A proline, with its rigid ring, begins a short stretch of helix on the target, a RapZ C-terminal domain-containing protein from Actinomycetes. Around it lies the site addressed here by a 94-residue minibinder. Every structure and every effect on binding below is inferred by computation, and none has been observed.

Target sequence: MSRLIEVSSFGFGHDPAPAAHDVRDLRPFRDPHLSPEFRHMTAKDLKVRRTVMATPGVVNLVVSVLASVDAYLDAEYEGPVRIAVGCTGGRHRAPTVAIALHAVMSGFVDTARDMHPSLGALGVSYLGRGLSVSLSHRDIDKPVIQR

Starting binder: DDDDDDEAALDAFERAGEAYLNGDDDDDDDARIDELERIAQSLNPDRFLARILIRQLARTARRDGAAAREFFEAFKKFLRDDLADRRRRRRRRR

A model of the two together, with the target as the first chain:
Amino acid sequence: MSRLIEVSSFGFGHDPAPAAHDVRDLRPFRDPHLSPEFRHMTAKDLKVRRTVMATPGVVNLVVSVLASVDAYLDAEYEGPVRIAVGCTGGRHRAPTVAIALHAVMSGFVDTARDMHPSLGALGVSYLGRGLSVSLSHRDIDKPVIQR
Amino acid sequence: DDDDDDEAALDAFERAGEAYLNGDDDDDDDARIDELERIAQSLNPDRFLARILIRQLARTARRDGAAAREFFEAFKKFLRDDLADRRRRRRRRR
């Protein structure tokens, strides 16, 4: 029976973080919204995803979440492992990291590599693991938060 | 010169990885993993990423040797592509 990993993204500016075993706050990392080019785009655009993944520290955050998932998979707990990642608006940073986690753990190597080469390499290590990964984005289609 | 050092390090990484993956179960595994980590860190400016990828290799090898070989090949390709990208950036700055 395959293990279920539930990955969600959200915006702290909209509603509280959803319940999860591991909740990550991405607000300390550079916000692509500050660049006019990206203001009206979301993580649905590969340009946004590549920009987020190139931000110092973000790949290492992704890696740390993957280690966290393995810890829960090794535990006696056998239910779904729930991961939530948040940024202010839930449109750029959080959905990108959620997409990266989903692609890597699902073994979607090309999707992961397109975002960052190290994610492609990580994705290969998940081939044959048999994980079932779901992905949701709570706030990606909501209006930009004015600040 | 730096390019020659990088190629020698990549060759050493390949040899160390083959020794690790082909080795019998003895107490040398920790030393081989430490050597792989040292070499990978010399080739990759992100030392934490190199460390994590090496630990992922070790975890995979404990579970499934064939999967570990597939990962090692992807890891080597990542290191080669990263070196090539850094070389292109250095040439553009000049």

That proline is Pro117, and the target's Ser118, Ala121, Leu122, Val124 and Ser125 extend the surface beside it. From helix 3 of the binder, Leu49 meets Ser118, Ile52 meets Val63, Leu53 meets Leu122 and Gln56 hydrogen-bonds to Ser125. From helix 4, Glu70, Phe71, Ala74 and Phe78 lie along the same stretch. Each design below mutates the best so far, called the incumbent, and is compared with it.

The first design combines Arg63→Leu with Glu70→Tyr and scores below the starting binder. Arg63 sat near the like charge of the target's Arg129, and Glu70 rested against the target's Val124. Removing a repulsion might seem useful, but the mutant cannot be placed on the target with confidence, and neither mutation can be singled out as the cause.

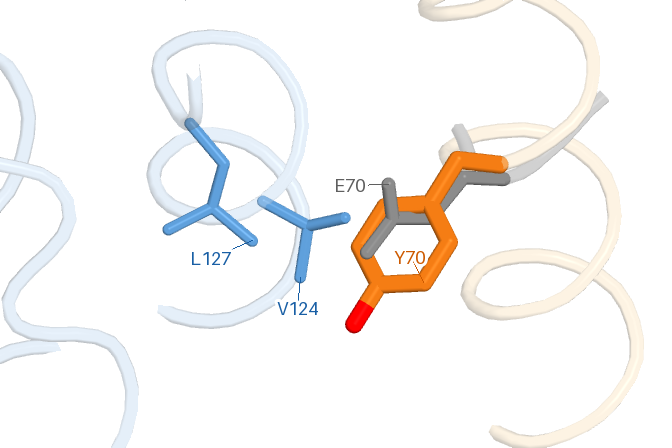
Glu70→Tyr beside target Val124 and Leu127, with the old side chain in gray, the new one in orange and target residues in blue. In every panel, a dashed line is a polar contact in that particular model; the text goes by what most predictions agree on, which may be fewer bonds.

With Ala74→His and Lys77→Glu, predicted binding is improved, giving a new incumbent. Ala74 touched only the target's Val124, whereas the larger histidine also covers Gly120 and Ala121. Lys77 had no lasting partner, while Glu77 grazes the target's oppositely charged Arg113. Elsewhere, binder Asp46 gains a hydrogen bond to target Asn60. Wider coverage and better charge matching may both contribute.

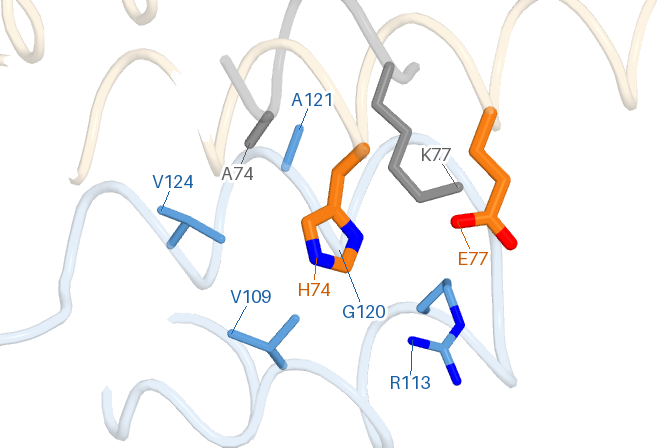
Ala74→His and Lys77→Glu with target Val109, Arg113, Gly120, Ala121 and Val124.

Arg63→Gly together with Phe78→Pro brings a large predicted loss. In the incumbent, Arg63 hydrogen-bonds to the backbone of target Ser125, and Phe78 lies against Pro117 and Ser118. The mutant has no reliable binding arrangement. Glycine and proline both tend to destabilize helices, so the fold may suffer along with these contacts.

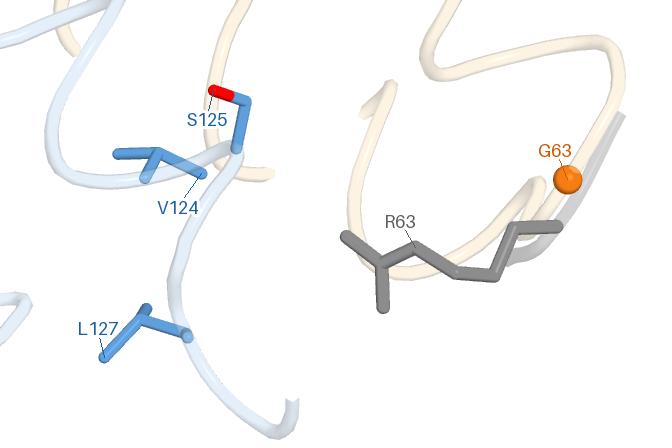
Arg63→Gly, overlaid on the incumbent's pose, near target Val124, Ser125 and Leu127.

Phe78→Gln alone is predicted to be highly damaging. The ring that covered the target's Pro117 and Ser118 gives way to a flexible, polar side chain, and no convincing complex emerges. Because glutamine suits a helix well, the likelier problem is the missing ring: aromatic faces pack favorably against proline.

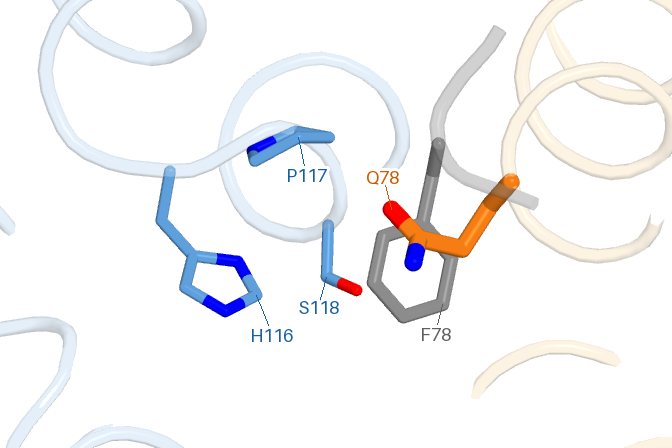
Phe78→Gln facing target His116, Pro117 and Ser118.

A design carrying Glu70→Ala and Glu77→Leu scores far below the incumbent. The two glutamates had touched the target's Val124 and, lightly, Arg113, and without them the binder's placement is uncertain. Alanine has less reach and leucine has no charge to offer arginine, but the pair does not reveal which matters more.

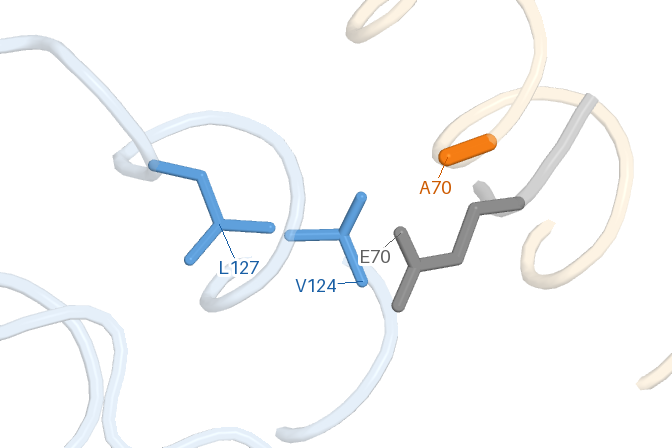
Glu70→Ala alongside target Val124 and Leu127.

After Phe71→Ile, predicted binding is sharply reduced. The phenylalanine spanned the target's Ala121, Val124 and Ser125, while the isoleucine version finds no dependable fit. Being hydrophobic is apparently not enough here, probably because a shorter, branched side chain cannot cover the same surface as a broad ring.

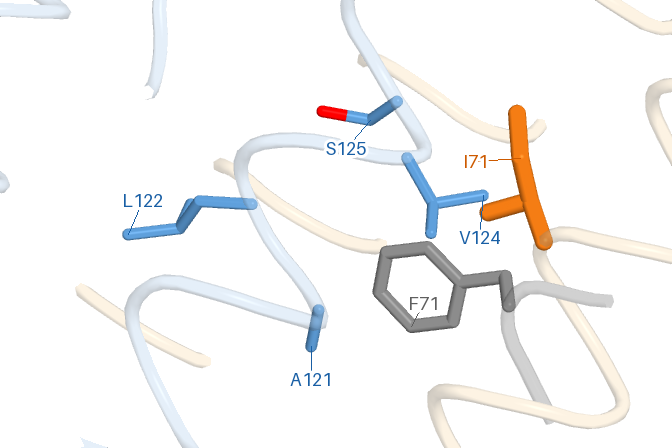
Phe71→Ile among target Ala121, Leu122, Val124 and Ser125.

Leu49→Phe is predicted to be very harmful. Leucine fitted against the target's Val59 and Ser118, and with phenylalanine the complex is no longer confidently modelled. The space between these two target helices may be too tight for a rigid ring.

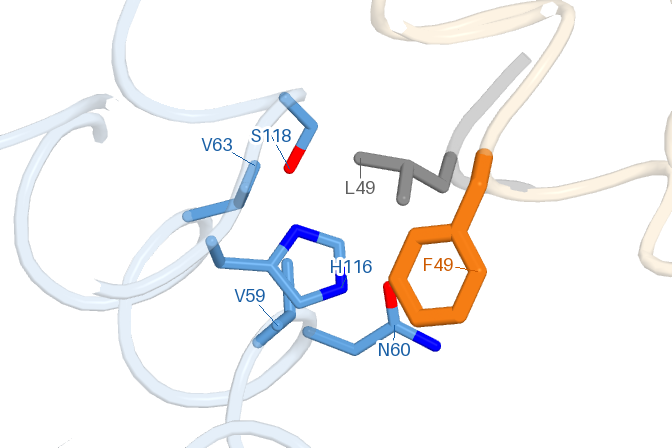
Leu49→Phe, overlaid on the incumbent's pose, with target Val59, Asn60, Val63, His116 and Ser118.

Pairing Arg63→Lys with Phe78→Tyr leaves predicted binding about unchanged, and the incumbent stays. Lysine lacks arginine's hydrogen bond to the backbone of target Ser125. Tyrosine keeps the contacts with Pro117 and Ser118 and adds the target's His116. A gain and a loss could be cancelling, or both effects could be small.

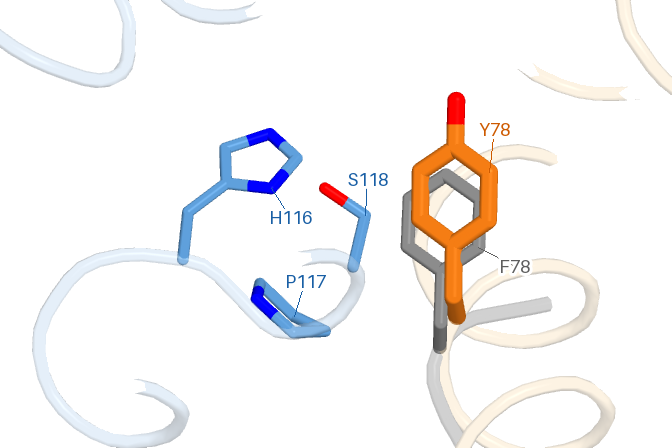
Phe78→Tyr next to target His116, Pro117 and Ser118.

Asp46→Asn yields a predicted gain and is carried forward. This binder loop residue hydrogen-bonds to target Asn60 both before and after. Elsewhere, binder Arg59 comes near the like charge of target Arg129, and Phe71 loses touch with Val124. A neutral amide may be cheaper to shield from water than a carboxylate, but the contacts themselves do not explain the gain.

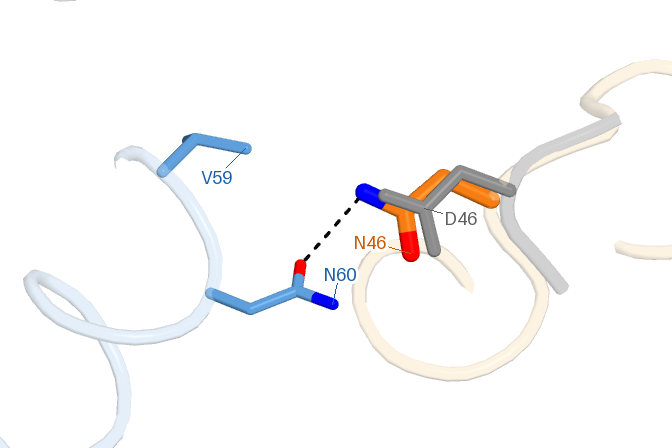
Asp46→Asn near target Val59 and Asn60.

Glu14→Asp with Arg59→Ala is predicted to be tolerated, without displacing the incumbent. Position 14, in helix 1, has no steady hold on the target in either form. Alanine at 59 gives up a salt bridge to target Asp70 but also escapes the repulsion from Arg129, which may be an even trade.

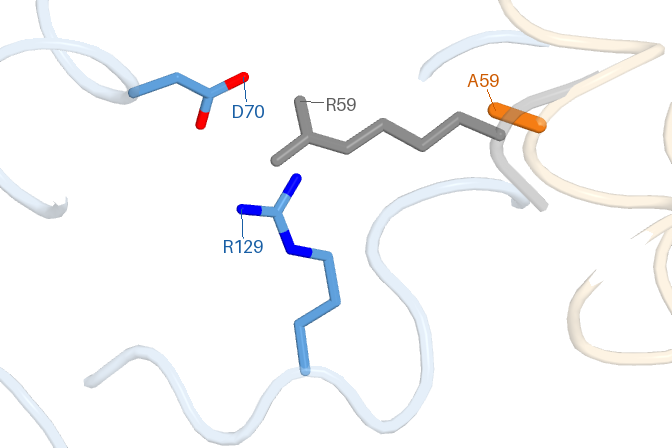
Arg59→Ala with target Asp70 and Arg129.

For Leu53→Lys, the result is a large predicted loss. Leu53 rested against the target's Leu122, and the lysine variant cannot be positioned reliably. Putting a charge into a contact between two hydrocarbon side chains probably strips it of water with little in return.

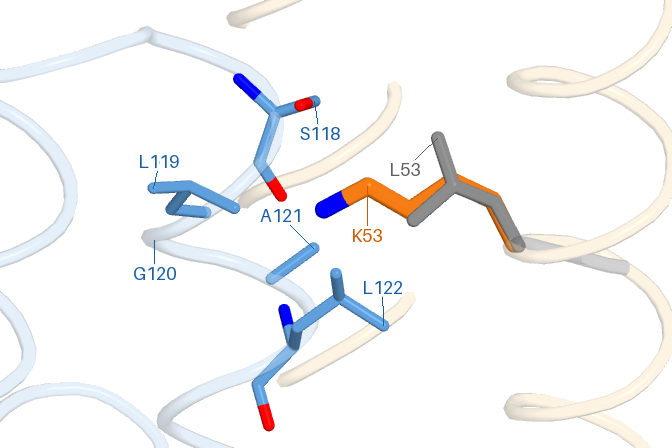
Leu53→Lys, overlaid on the incumbent's pose, beside target residues Ser118 through Leu122.

Leu53→Gln and Glu70→Asp together score far below the incumbent. Glutamine still touches target Leu122 and even hydrogen-bonds to the backbone of Ser118, but the shorter aspartate hardly reaches Val124. Binder Leu49 also loses Val59, and His74 loses Gly120. A new hydrogen bond seems unable to repay looser packing across the interface.

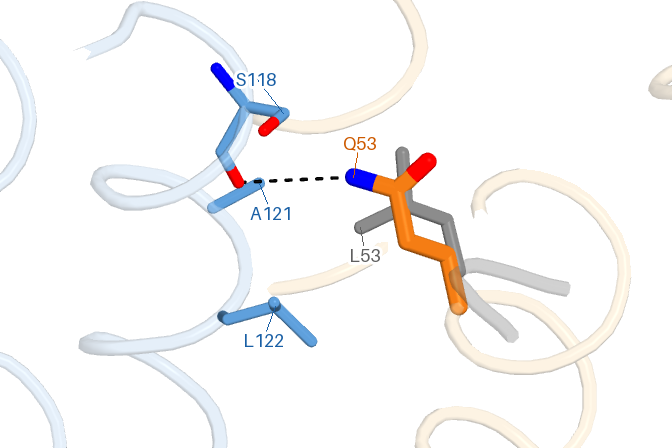
Leu53→Gln facing target Ser118, Ala121 and Leu122.

The combination of Gln56→Glu and Phe78→Tyr is predicted to be advantageous and becomes the incumbent. Glutamate lies against target Leu122, as glutamine did, and tyrosine again adds His116, although binder His74 slips off Val124. Unlike the earlier tyrosine design, this one retains Arg63. The wider ring contact may be responsible, but so may the new charge at 56.

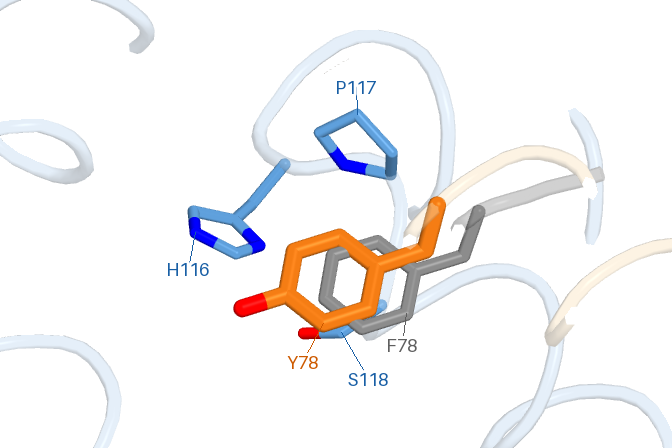
Phe78→Tyr shown against target His116, Pro117 and Ser118.

With Arg63→Tyr and Ala67→Leu, predicted binding is essentially the same, so neither is kept. Ala67, in helix 4, only brushed the target's Val124, while leucine settles against both Val124 and Leu127. Tyr63 loses the hydrogen bond to the backbone of Ser125, which binder Arg59 takes up. Added hydrophobic contact does not always produce a better design.

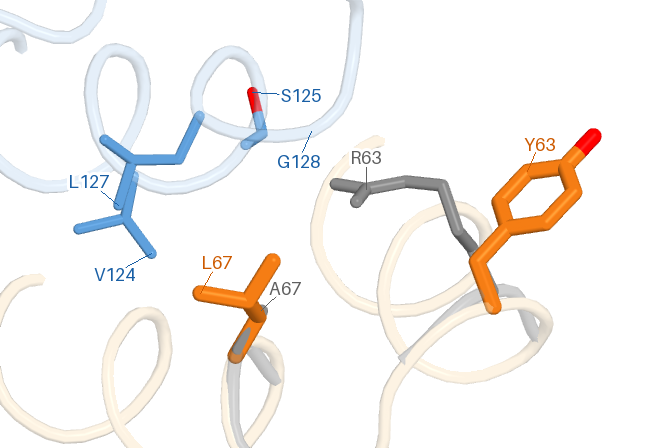
Ala67→Leu and Arg63→Tyr near target Val124, Ser125, Leu127 and Gly128.

Asp29→Ala plus Ala50→Val is predicted to be helpful, and both mutations join the incumbent. Neither position, in helices 2 and 3 respectively, steadily touches the target before or after. Binder Glu77, however, now rests against target Arg113 and Pro117. The effect is presumably indirect, perhaps through a steadier fold, since alanine favors a helix more than aspartate does.

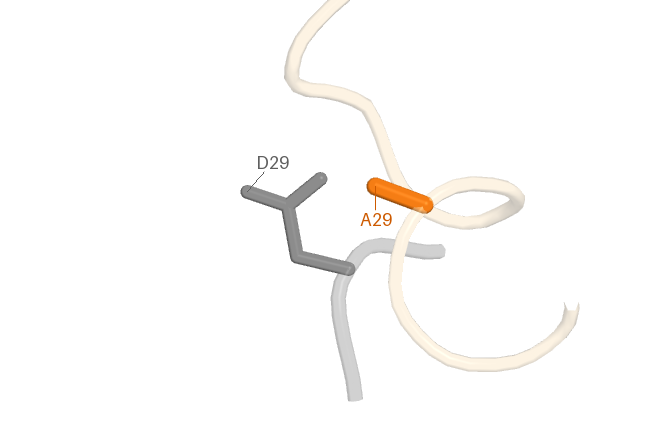
Asp29→Ala, with no target residue close enough to draw.

Tyr78→Trp scores about level with the incumbent, and tyrosine stays. The larger ring system meets the same target residues, His116, Pro117 and Ser118. This patch appears to want an aromatic face without rewarding extra bulk.

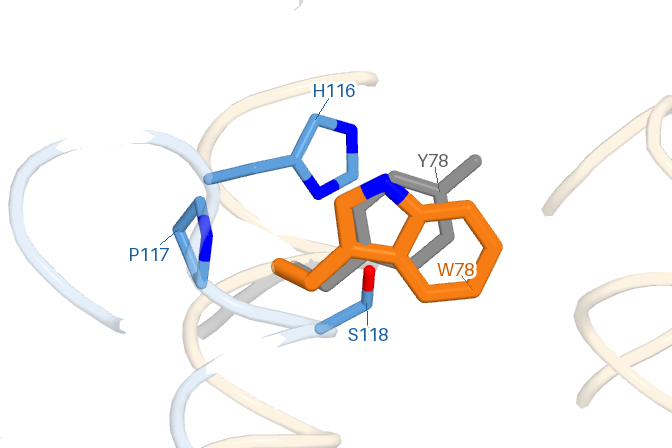
Tyr78→Trp beside target His116, Pro117 and Ser118.

Ile52→Val is predicted to be harmless, though it offers no gain and is not adopted. Both branched side chains lean on the target's Val63, suggesting that the extra carbon of isoleucine adds little.

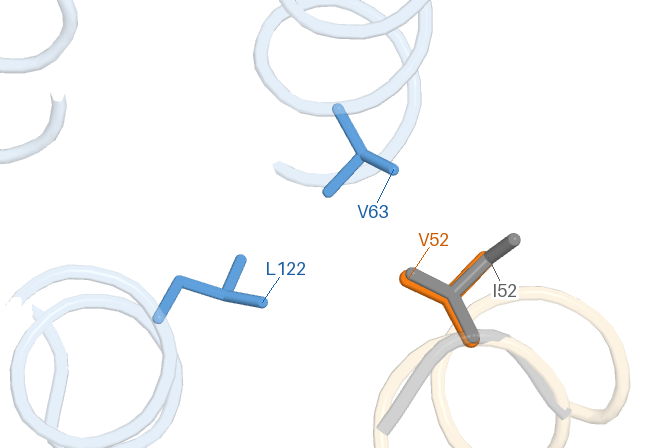
Ile52→Val with target Val63 and Leu122.

The best design overall carries Asp29→Ala, Asp46→Asn, Ala50→Val, Gln56→Glu, Ala74→His, Lys77→Glu and Phe78→Tyr. It scores far above the starting binder, and its interface is predicted with confidence.

Final binder: DDDDDDEAALDAFERAGEAYLNGDDDDDADARIDELERIAQSLNPNRFLVRILIRELARTARRDGAAAREFFEHFKEYLRDDLADRRRRRRRRR

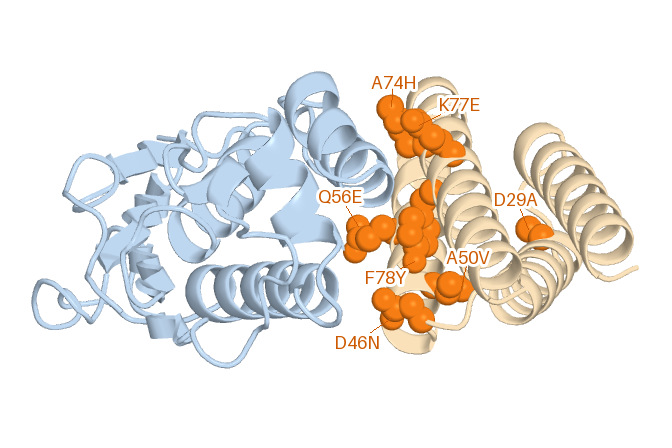
The whole final complex, with the target in pale blue, the binder in pale orange and the side chains that differ from the start as orange spheres.

Against this target, the predictions favor aliphatic side chains on helix 3 and aromatic ones on helix 4. Binder position 49 suits a leucine against target Val59 and Ser118, position 53 a leucine against Leu122, and position 52 either isoleucine or valine beside Val63, which binder Phe48 also touches. Position 71 suits phenylalanine across target Ala121, Val124 and Ser125, and position 78 an aromatic ring over Pro117.

Around this core, the favored design has Asn46 bonding to target Asn60, Glu56 against Leu122, Glu70 against Val124, His74 over Gly120 and Ala121, and Glu77 near Arg113, although of these only Asn46 was tested alone. The arginines at 59 and 63 appear replaceable in some combinations. The predictions argue against a ring at 49, a charged or polar residue at 53 and the loss of the ring at 71 or 78, and, less certainly, against replacing Glu70.